Interviewer: The target is a bacterial ABC transporter domain-containing protein: MNSEAAPWQHDHGRRDDGAVLSGRGLVKRYGTQHALAGIDIDIQAGDAVAIVGPSGSGKTSLLHVLAGILRADSGQIFLAGQRVDQLNERKRSELRRTEFGFVFQSGMLVAELSAEENVALPSLLGGKGRKESIEAGREWLAKLGLAGKEKRRPGELSGGEAQRVAIARALTHRPKVIFADEPTGALDTRTGRATMDALLAAAADSGAAVIVVTHDRELAEAMPRTVSIRDGLIATRLAA

The starting nanobody, numbered sequentially, is: EVQLVESGGGLVQAGGSLRLSCVASGITISNRILAWYRQPPGNERDWVATIVEEELDYADSVKGRFTVSRDNAKNTLYLQMNSLEPEDTATYYCWDYIYDIWGQGTLVTVSS

Folding the sequences together gives this model.
């Protein structure tokens, strides 16, 4: 257990509401159009949340702003009670590397690396030893149904298997939050459901919250919580 | 091997233009999260611009003067820099979000 504060934890703003990630009054503009027009959102530890909405609604922009990839034009973002939207770029980079995981629609694996090397790569680039990084990655691969496939390269894996490698990569450093942007959008329906189930189960096992942007309403409705966005604003919808 | 290689830097007079290139290998750049940063001499690295799918975001100091684009066929990210000022003097870096990988940088010097 690390008893010292990470570099980003000394921000002067604080919020003590039990949420692992929260946004307040988030605004994002592109020219005259508001991608986000004042979003308030709370994500609890261990939450699984689907963000849905039509094309151009702001759902992807919200994901990227919460993940610290894009900057909001105004508003506040809190991670584990610490305000993070005003961090300088060095601290933002550290936050993204240690606290967040990201899963893309296409997986975006390095073709020349094995599954275990792909999973280990973020840790290796962060300065961890190779043996430790590979062992942690193998544990995640096994949990994701890829035991025995650690040495395969992306071209030797099915689309669903490659996506599970990407999920393992996103979880290997034990983030607080996983951001998934259309994580099953390139998969057929059956493989997509299995892959989504694997993502949700792995996040729960890790204790990470997961935020999924998806156009697939059946998958979204099966998730414990769904948030609808239209014209950059939340239209609240409770999962039954 | 995943690499980002920047080029196109050089000496330019104030008011001039340069186009920087960042060529990626080992990864495809389409729909990736990529950014430009710069490090002025003796200072910390500053964010310049980010491209995420179709979304572009720019630091206030460069809005209206710098433009990011990508050419998927060439696997290359571009930074078009116009109306250059001496304060734009820096080493410019390309960055990939997924692997937190930086290029080696390309130096831009803007003289008055």
């Amino acid at each position: 257990m690390n008893s010292e504060a990470a570099p980003w934890q000394h921000d002067h703003g604080r919020r003590d509401d039990g949420a692992v990630l929260s946004g307040r009054g988030l605004v994002k503009r592109y020219g005259t159009q508001h991608a986000l027009a004042g979003i308030d959102i709370d994500i609890q530890a261990g939450d699984a949340v689907a963000i849905v909405g039509p094309s151009g609604s702001g759902k992807t922009s919200l994901l990227h702003v919460l993940a610290g990839i894009l900057r909001a034009d105004s508003g506040q973002i809190f991670l584990a009670g610490q305000r993070v939207d005003q961090l300088n770029e060095r601290k933002r980079s550290e936050l993204r590397r240690t606290e967040f995981g990201f899963v893309f629609q296409s997986g975006m694996l390095v073709a020349e690396l094995s599954a275990e090397e792909n999973v280990a790569l973020p840790s290796l680039l962060g300065g961890k030893g190779r043996k430790e990084s590979i062992e942690a990655g193998r544990e995640w691969l096994a949990k994701l149904g890829l035991a025995g496939k650690e040495k395969r390269r992306p071209g030797e894996l099915s689309g669903g298997e490659a996506q599970r490698v990407a999920i393992a990569r996103a979880l290997t450093h034990r983030p607080k939050v996983i951001f998934a942007d259309e994580p099953t959008g390139a998969l057929d329906t059956r493989t997509g459901r299995a892959t989504m189930d694997a993502l949700l189960a792995a996040a729960a096992d890790s204790g990470a919250a997961v935020i999924v942007v998806t156009h697939d309403r059946e998958l979204a409705e099966a998730m414990p919580r769904t948030v609808s966005i239209r014209d950059g604003l939340i239209a609240t919808r409770l999962a039954a | 091997e995943v690499q980002l290689v920047e080029s196109g830097g050089g000496l330019v007079q104030a008011g001039g233009s340069l186009r920087l290139s960042c060529v990626a290998s080992g990864i495809t750049i389409s729909n990736r999260i990529l950014a430009w940063y710069r490090q002025p001499p003796g200072n910390e690295r500053d964010w310049v611009a980010t491209i995420v799918e179709e979304e572009l975001d720019y630091a206030d100091s460069v809005k209206g003067r710098f433009t990011v684009s990508r050419d998927n066929a060439k696997n290359t990210l571009y930074l078009q820099m116009n109306s250059l000022e001496p304060e734009d003097t820096a080493t410019y870096y390309c960055w990939d979000y997924i692997y937190d990988i930086w290029g080696q940088g390309t130096l831009v010097t803007v003289s008055s």

Designer: All structures and binding outcomes here are computed estimates, and none has been measured.

Interviewer: Does Tyr97Gln, in CDR3, make this binder stickier?

Designer: No, it is predicted to be far less sticky. Tyr97 packs against target Ile69, Arg96 and Phe102, while the mutant has no reliable placement. Losing the ring may matter in this sequence, but there are no new contacts to judge by. The starting design remains our template.

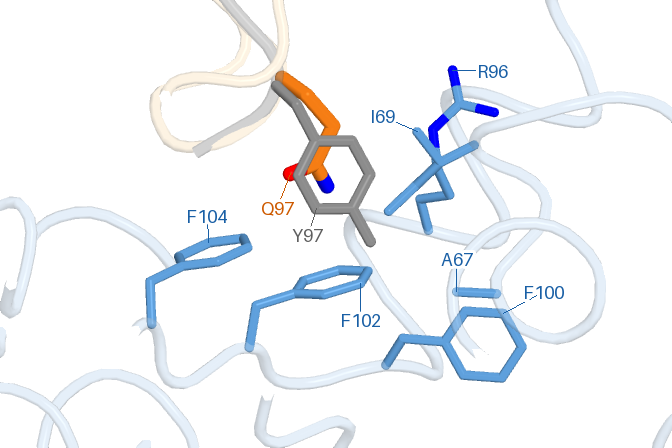
Tyr97Gln near target Ile69, Arg96 and Phe102, with the old side chain gray, the new one orange and target residues blue. The close-ups each come from a single predicted structure, whose polar contacts are dashed; only those that persist from model to model count as bonds in the text.

Interviewer: Are Ile33Met in CDR1 and Ile98Leu in CDR3 deleterious together?

Designer: Yes, predicted binding falls, so the template stands. Both isoleucines lie against target Phe104, with Ile33 also reaching target Ile69 and Ile98 target Met108. The replacements are still hydrophobic, but this mutant's position is too uncertain to reveal what changes.

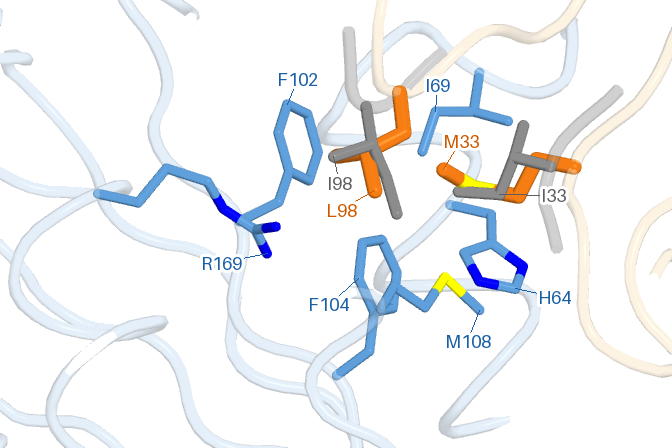
Ile33Met and Ile98Leu near target Ile69, Phe104 and Met108.

Interviewer: Does Glu53Arg, in CDR2, make the binder stick better?

Designer: Yes, it improves predicted binding and becomes the template. Glu53 puts a negative charge beside target Asp181, whereas arginine forms a salt bridge with it. Turning repulsion into attraction probably explains the gain.

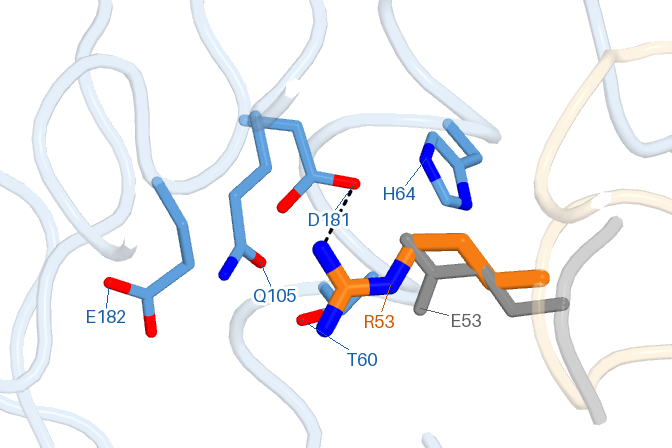
Glu53Arg near target Thr60, His64 and Asp181.

Interviewer: With Arg53 in place, do Tyr97Gln and Ile98Leu give a better or a worse binder?

Designer: A better binder, as modelled, and both carry forward. Gln97 keeps only the contact with target Ile69, while Leu98 meets target Phe104, Met108 and Arg169, just as isoleucine does. That doesn't explain the gain. Each substitution appeared earlier in a losing mutant, so the surrounding sequence seems to matter.

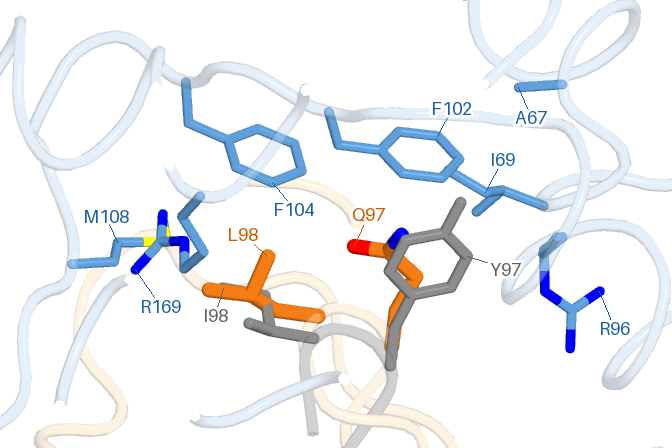
Tyr97Gln and Ile98Leu near target Ile69, Arg96, Phe104 and Met108.

Interviewer: Do Leu56Met in CDR2 and Asp100Tyr in CDR3 make it stickier?

Designer: No, it should be about equally sticky, and we keep the template. Asp100 has a hydrogen bond to target Ser93 and a salt bridge to target Arg97. Tyrosine instead packs on target Arg97 and Leu125, perhaps compensating. Position 56 only grazes the target either way.

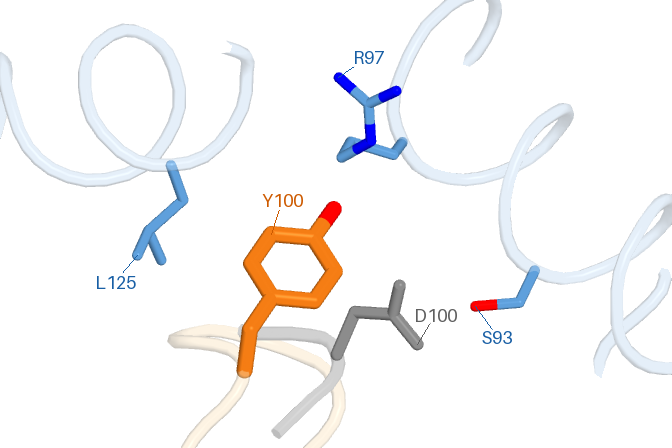
Asp100Tyr near target Ser93, Arg97 and Leu125.

Interviewer: Is Thr28Ser, in CDR1, deleterious?

Designer: No, it is predicted to be neutral. Neither side chain makes lasting contact with the target, so losing a methyl group plausibly matters little. The template keeps threonine.

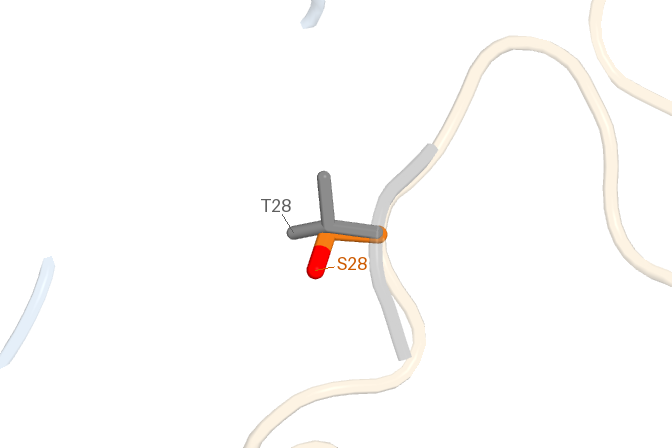
Thr28Ser, with no target residue close enough to draw.

Interviewer: Do Arg53Ser, Leu56Met and Asp100Ile make it stick better?

Designer: No, they make computed binding much worse and are dropped. Ser53 loses arginine's salt bridge to target Asp181 and hydrogen bond to target Thr60, and the binder shifts. Ile100 trades polar bonds for packing much as tyrosine did, and Met56 was in that neutral mutant too. I therefore suspect position 53, though it isn't isolated.

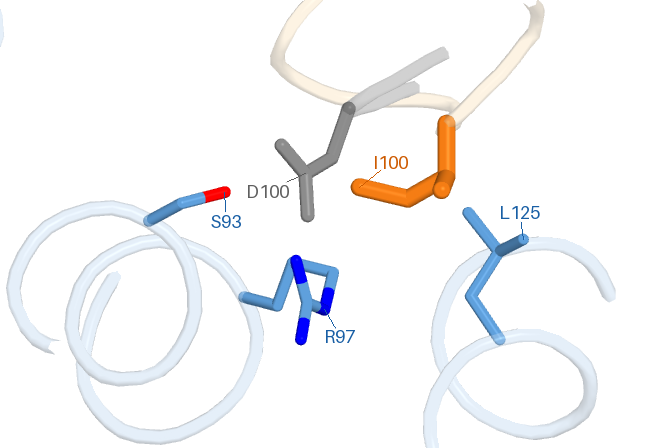
Asp100Ile near target Ser93, Arg97 and Leu125.

Interviewer: Is the binder better or worse with Ile27Trp and Ile33Met in CDR1 plus Tyr99Asp in CDR3?

Designer: Worse, by prediction, so the template holds. Tyr99 packs on target Leu121, Pro122, Leu125 and Arg169, and hydrogen-bonds to that arginine. Aspartate gains a salt bridge there but surrenders the packing, possibly a poor trade. Trp27 finds no steady partner, and Met33 swaps target His64 for Phe102, so either could contribute.

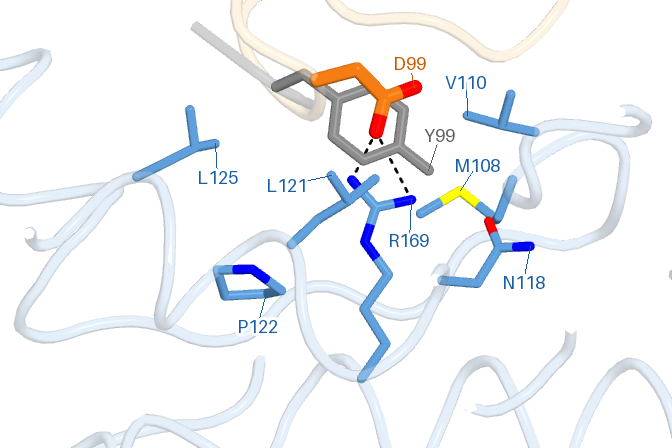
Tyr99Asp near target Leu121, Pro122, Leu125 and Arg169.

Interviewer: Do Arg53Thr, Leu98Ile and Asp100Tyr make it stickier?

Designer: No, the model has it far less sticky, and none is kept. Thr53 loses the bonds to target Asp181 and Thr60, and Ile98 loses its hold on target Phe104, Met108 and Arg169. Tyr100 packs as it did when tolerated earlier, which points toward the other two substitutions.

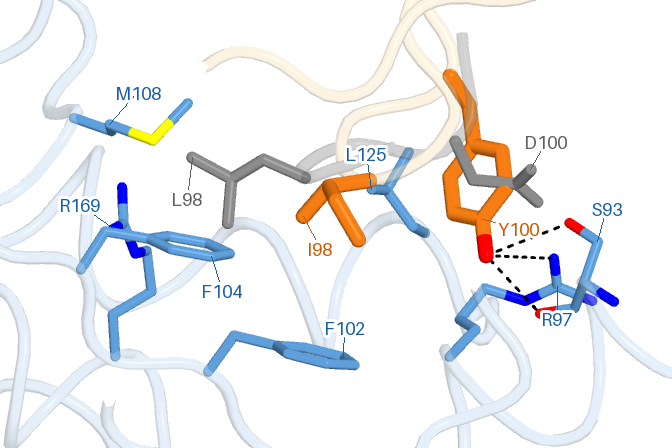
Leu98Ile and Asp100Tyr near target Arg97, Phe104, Met108 and Leu125.

Interviewer: Are Arg32Leu in CDR1, Val52Ile in CDR2 and Leu98Val deleterious?

Designer: Yes, strongly so in the prediction, leaving the template unchanged. Leu32 still meets target Met108, and Ile52 target His64 and Leu70. The shorter Val98 keeps only target Phe104, and neighboring Tyr99 loses some packing. Reduced reach at 98 is a plausible but unproven cause.

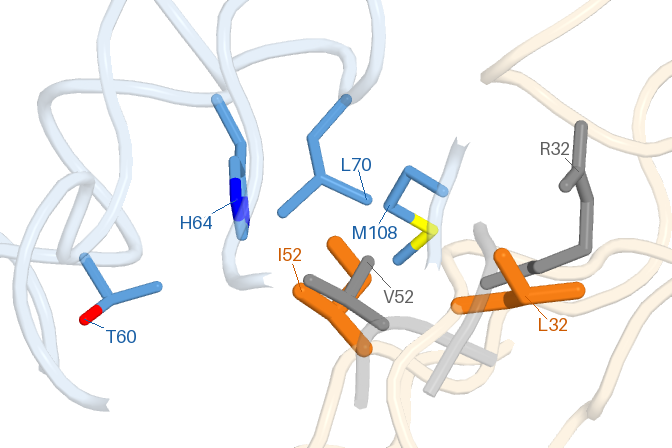
Arg32Leu and Val52Ile near target His64, Leu70 and Met108.

Interviewer: Do Ile27Val and Asn31Tyr in CDR1, with Leu56Gln, make it stick better?

Designer: No, expected binding is much worse, and we discard them. Val27 loses a faint contact with target Val110, but Tyr31 adds packing on target Gln105 and Met108, and Gln56 a backbone hydrogen bond to target Tyr30. Elsewhere, binder Trp95 leaves target Arg96. These mixed changes don't account for so large a drop.

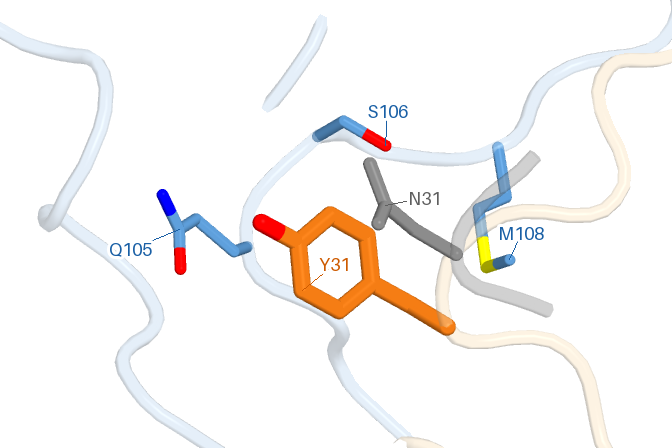
Asn31Tyr near target Gln105, Ser106 and Met108.

Interviewer: Do Arg53Tyr, Leu56Val and Tyr99Lys yield a better or a worse binder?

Designer: A far worse one, as computed, with no dependable placement, so the template stays. Tyr53 cannot form the salt bridge to target Asp181, and Lys99 would replace a well-packed ring with a positive charge near target Arg169. Either could hurt, while Leu56 has little contact to lose.

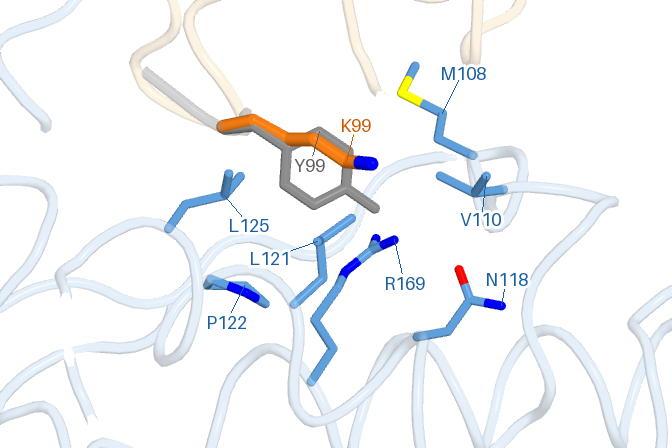
Tyr99Lys laid onto the template's pose, near target Leu121, Leu125 and Arg169.

Interviewer: Do Asn31Asp, Arg32Gly and Leu56Thr make it stickier?

Designer: Yes, it is predicted to be stickier and becomes the template. Asn31 only brushes target Met108, whereas Asp31 hydrogen-bonds to target Ser106 and to the backbone of both Gln105 and Ser106. Gly32 gives up packing on target Met108, and Thr56 stays peripheral. The binder shifts, and its Val2 and Ile27 settle against target Val110. Glycine's flexibility may help aspartate reach its partners, but the three share the credit.

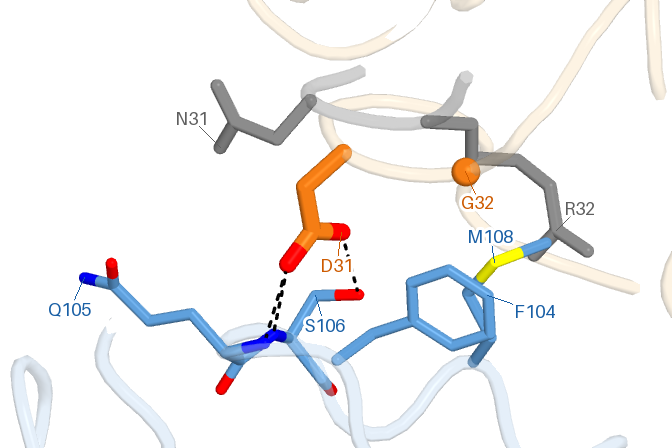
Asn31Asp and Arg32Gly near target Gln105, Ser106 and Met108.

Interviewer: Is Glu55Lys, in CDR2, deleterious?

Designer: Yes, predicted binding drops steeply, and glutamate stays. Glu55 hydrogen-bonds to target Tyr30, Ser61 and His64, while lysine retains only packing on target Tyr30 and Leu70. That site probably needs a hydrogen-bond acceptor, which lysine's charged amine cannot be.

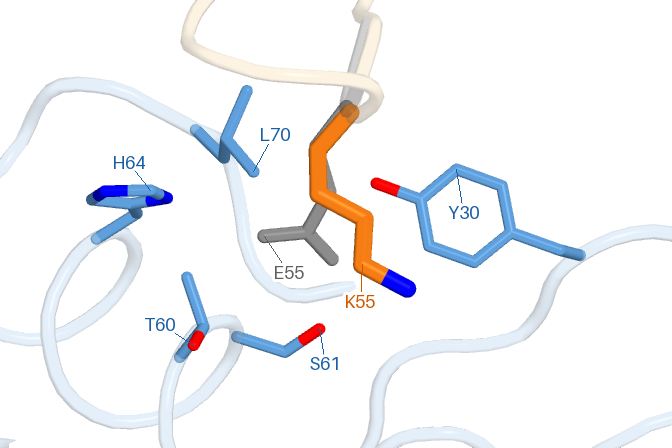
Glu55Lys near target Tyr30, Ser61, His64 and Leu70.

Interviewer: Which design comes out best overall?

Designer: The one carrying Asn31Asp, Arg32Gly, Glu53Arg, Leu56Thr, Tyr97Gln and Ile98Leu. It is predicted to bind far better than the start, with a confidently modelled interface: EVQLVESGGGLVQAGGSLRLSCVASGITISDGILAWYRQPPGNERDWVATIVREETDYADSVKGRFTVSRDNAKNTLYLQMNSLEPEDTATYYCWDQLYDIWGQGTLVTVSS

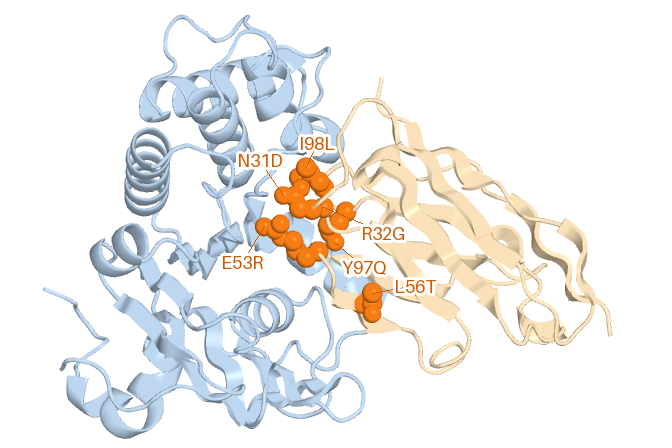
The final complex, with the target pale blue, the binder pale orange and side chains that differ from the start as orange spheres.

Interviewer: What does this target want from a binder?

Designer: The predictions favor matched polar groups around a hydrophobic center. The best-supported are binder Arg53, a positive charge for target Asp181, and Glu55, an acceptor for target Tyr30, Ser61 and His64. Binder Asp31 bonds to the target's Gln105–Ser106 loop, Asp57 pairs with target Lys28, and Gln97 now bonds to target Ser93 and Arg96.

For packing, they favor binder Ile33 and Leu98 against target Phe104, Val52 against target Leu70, and an aromatic Tyr99 beside target Leu121, Leu125 and Arg169. Binder position 28 accepts serine, and 100 seems to accept either a salt bridge or aromatic packing at target Arg97.

They disfavor glutamate at 53 and lysine at 55. On weaker evidence, from combined substitutions, they also disfavor uncharged residues at 53, a shorter side chain at 98 and a charge in place of the ring at 99.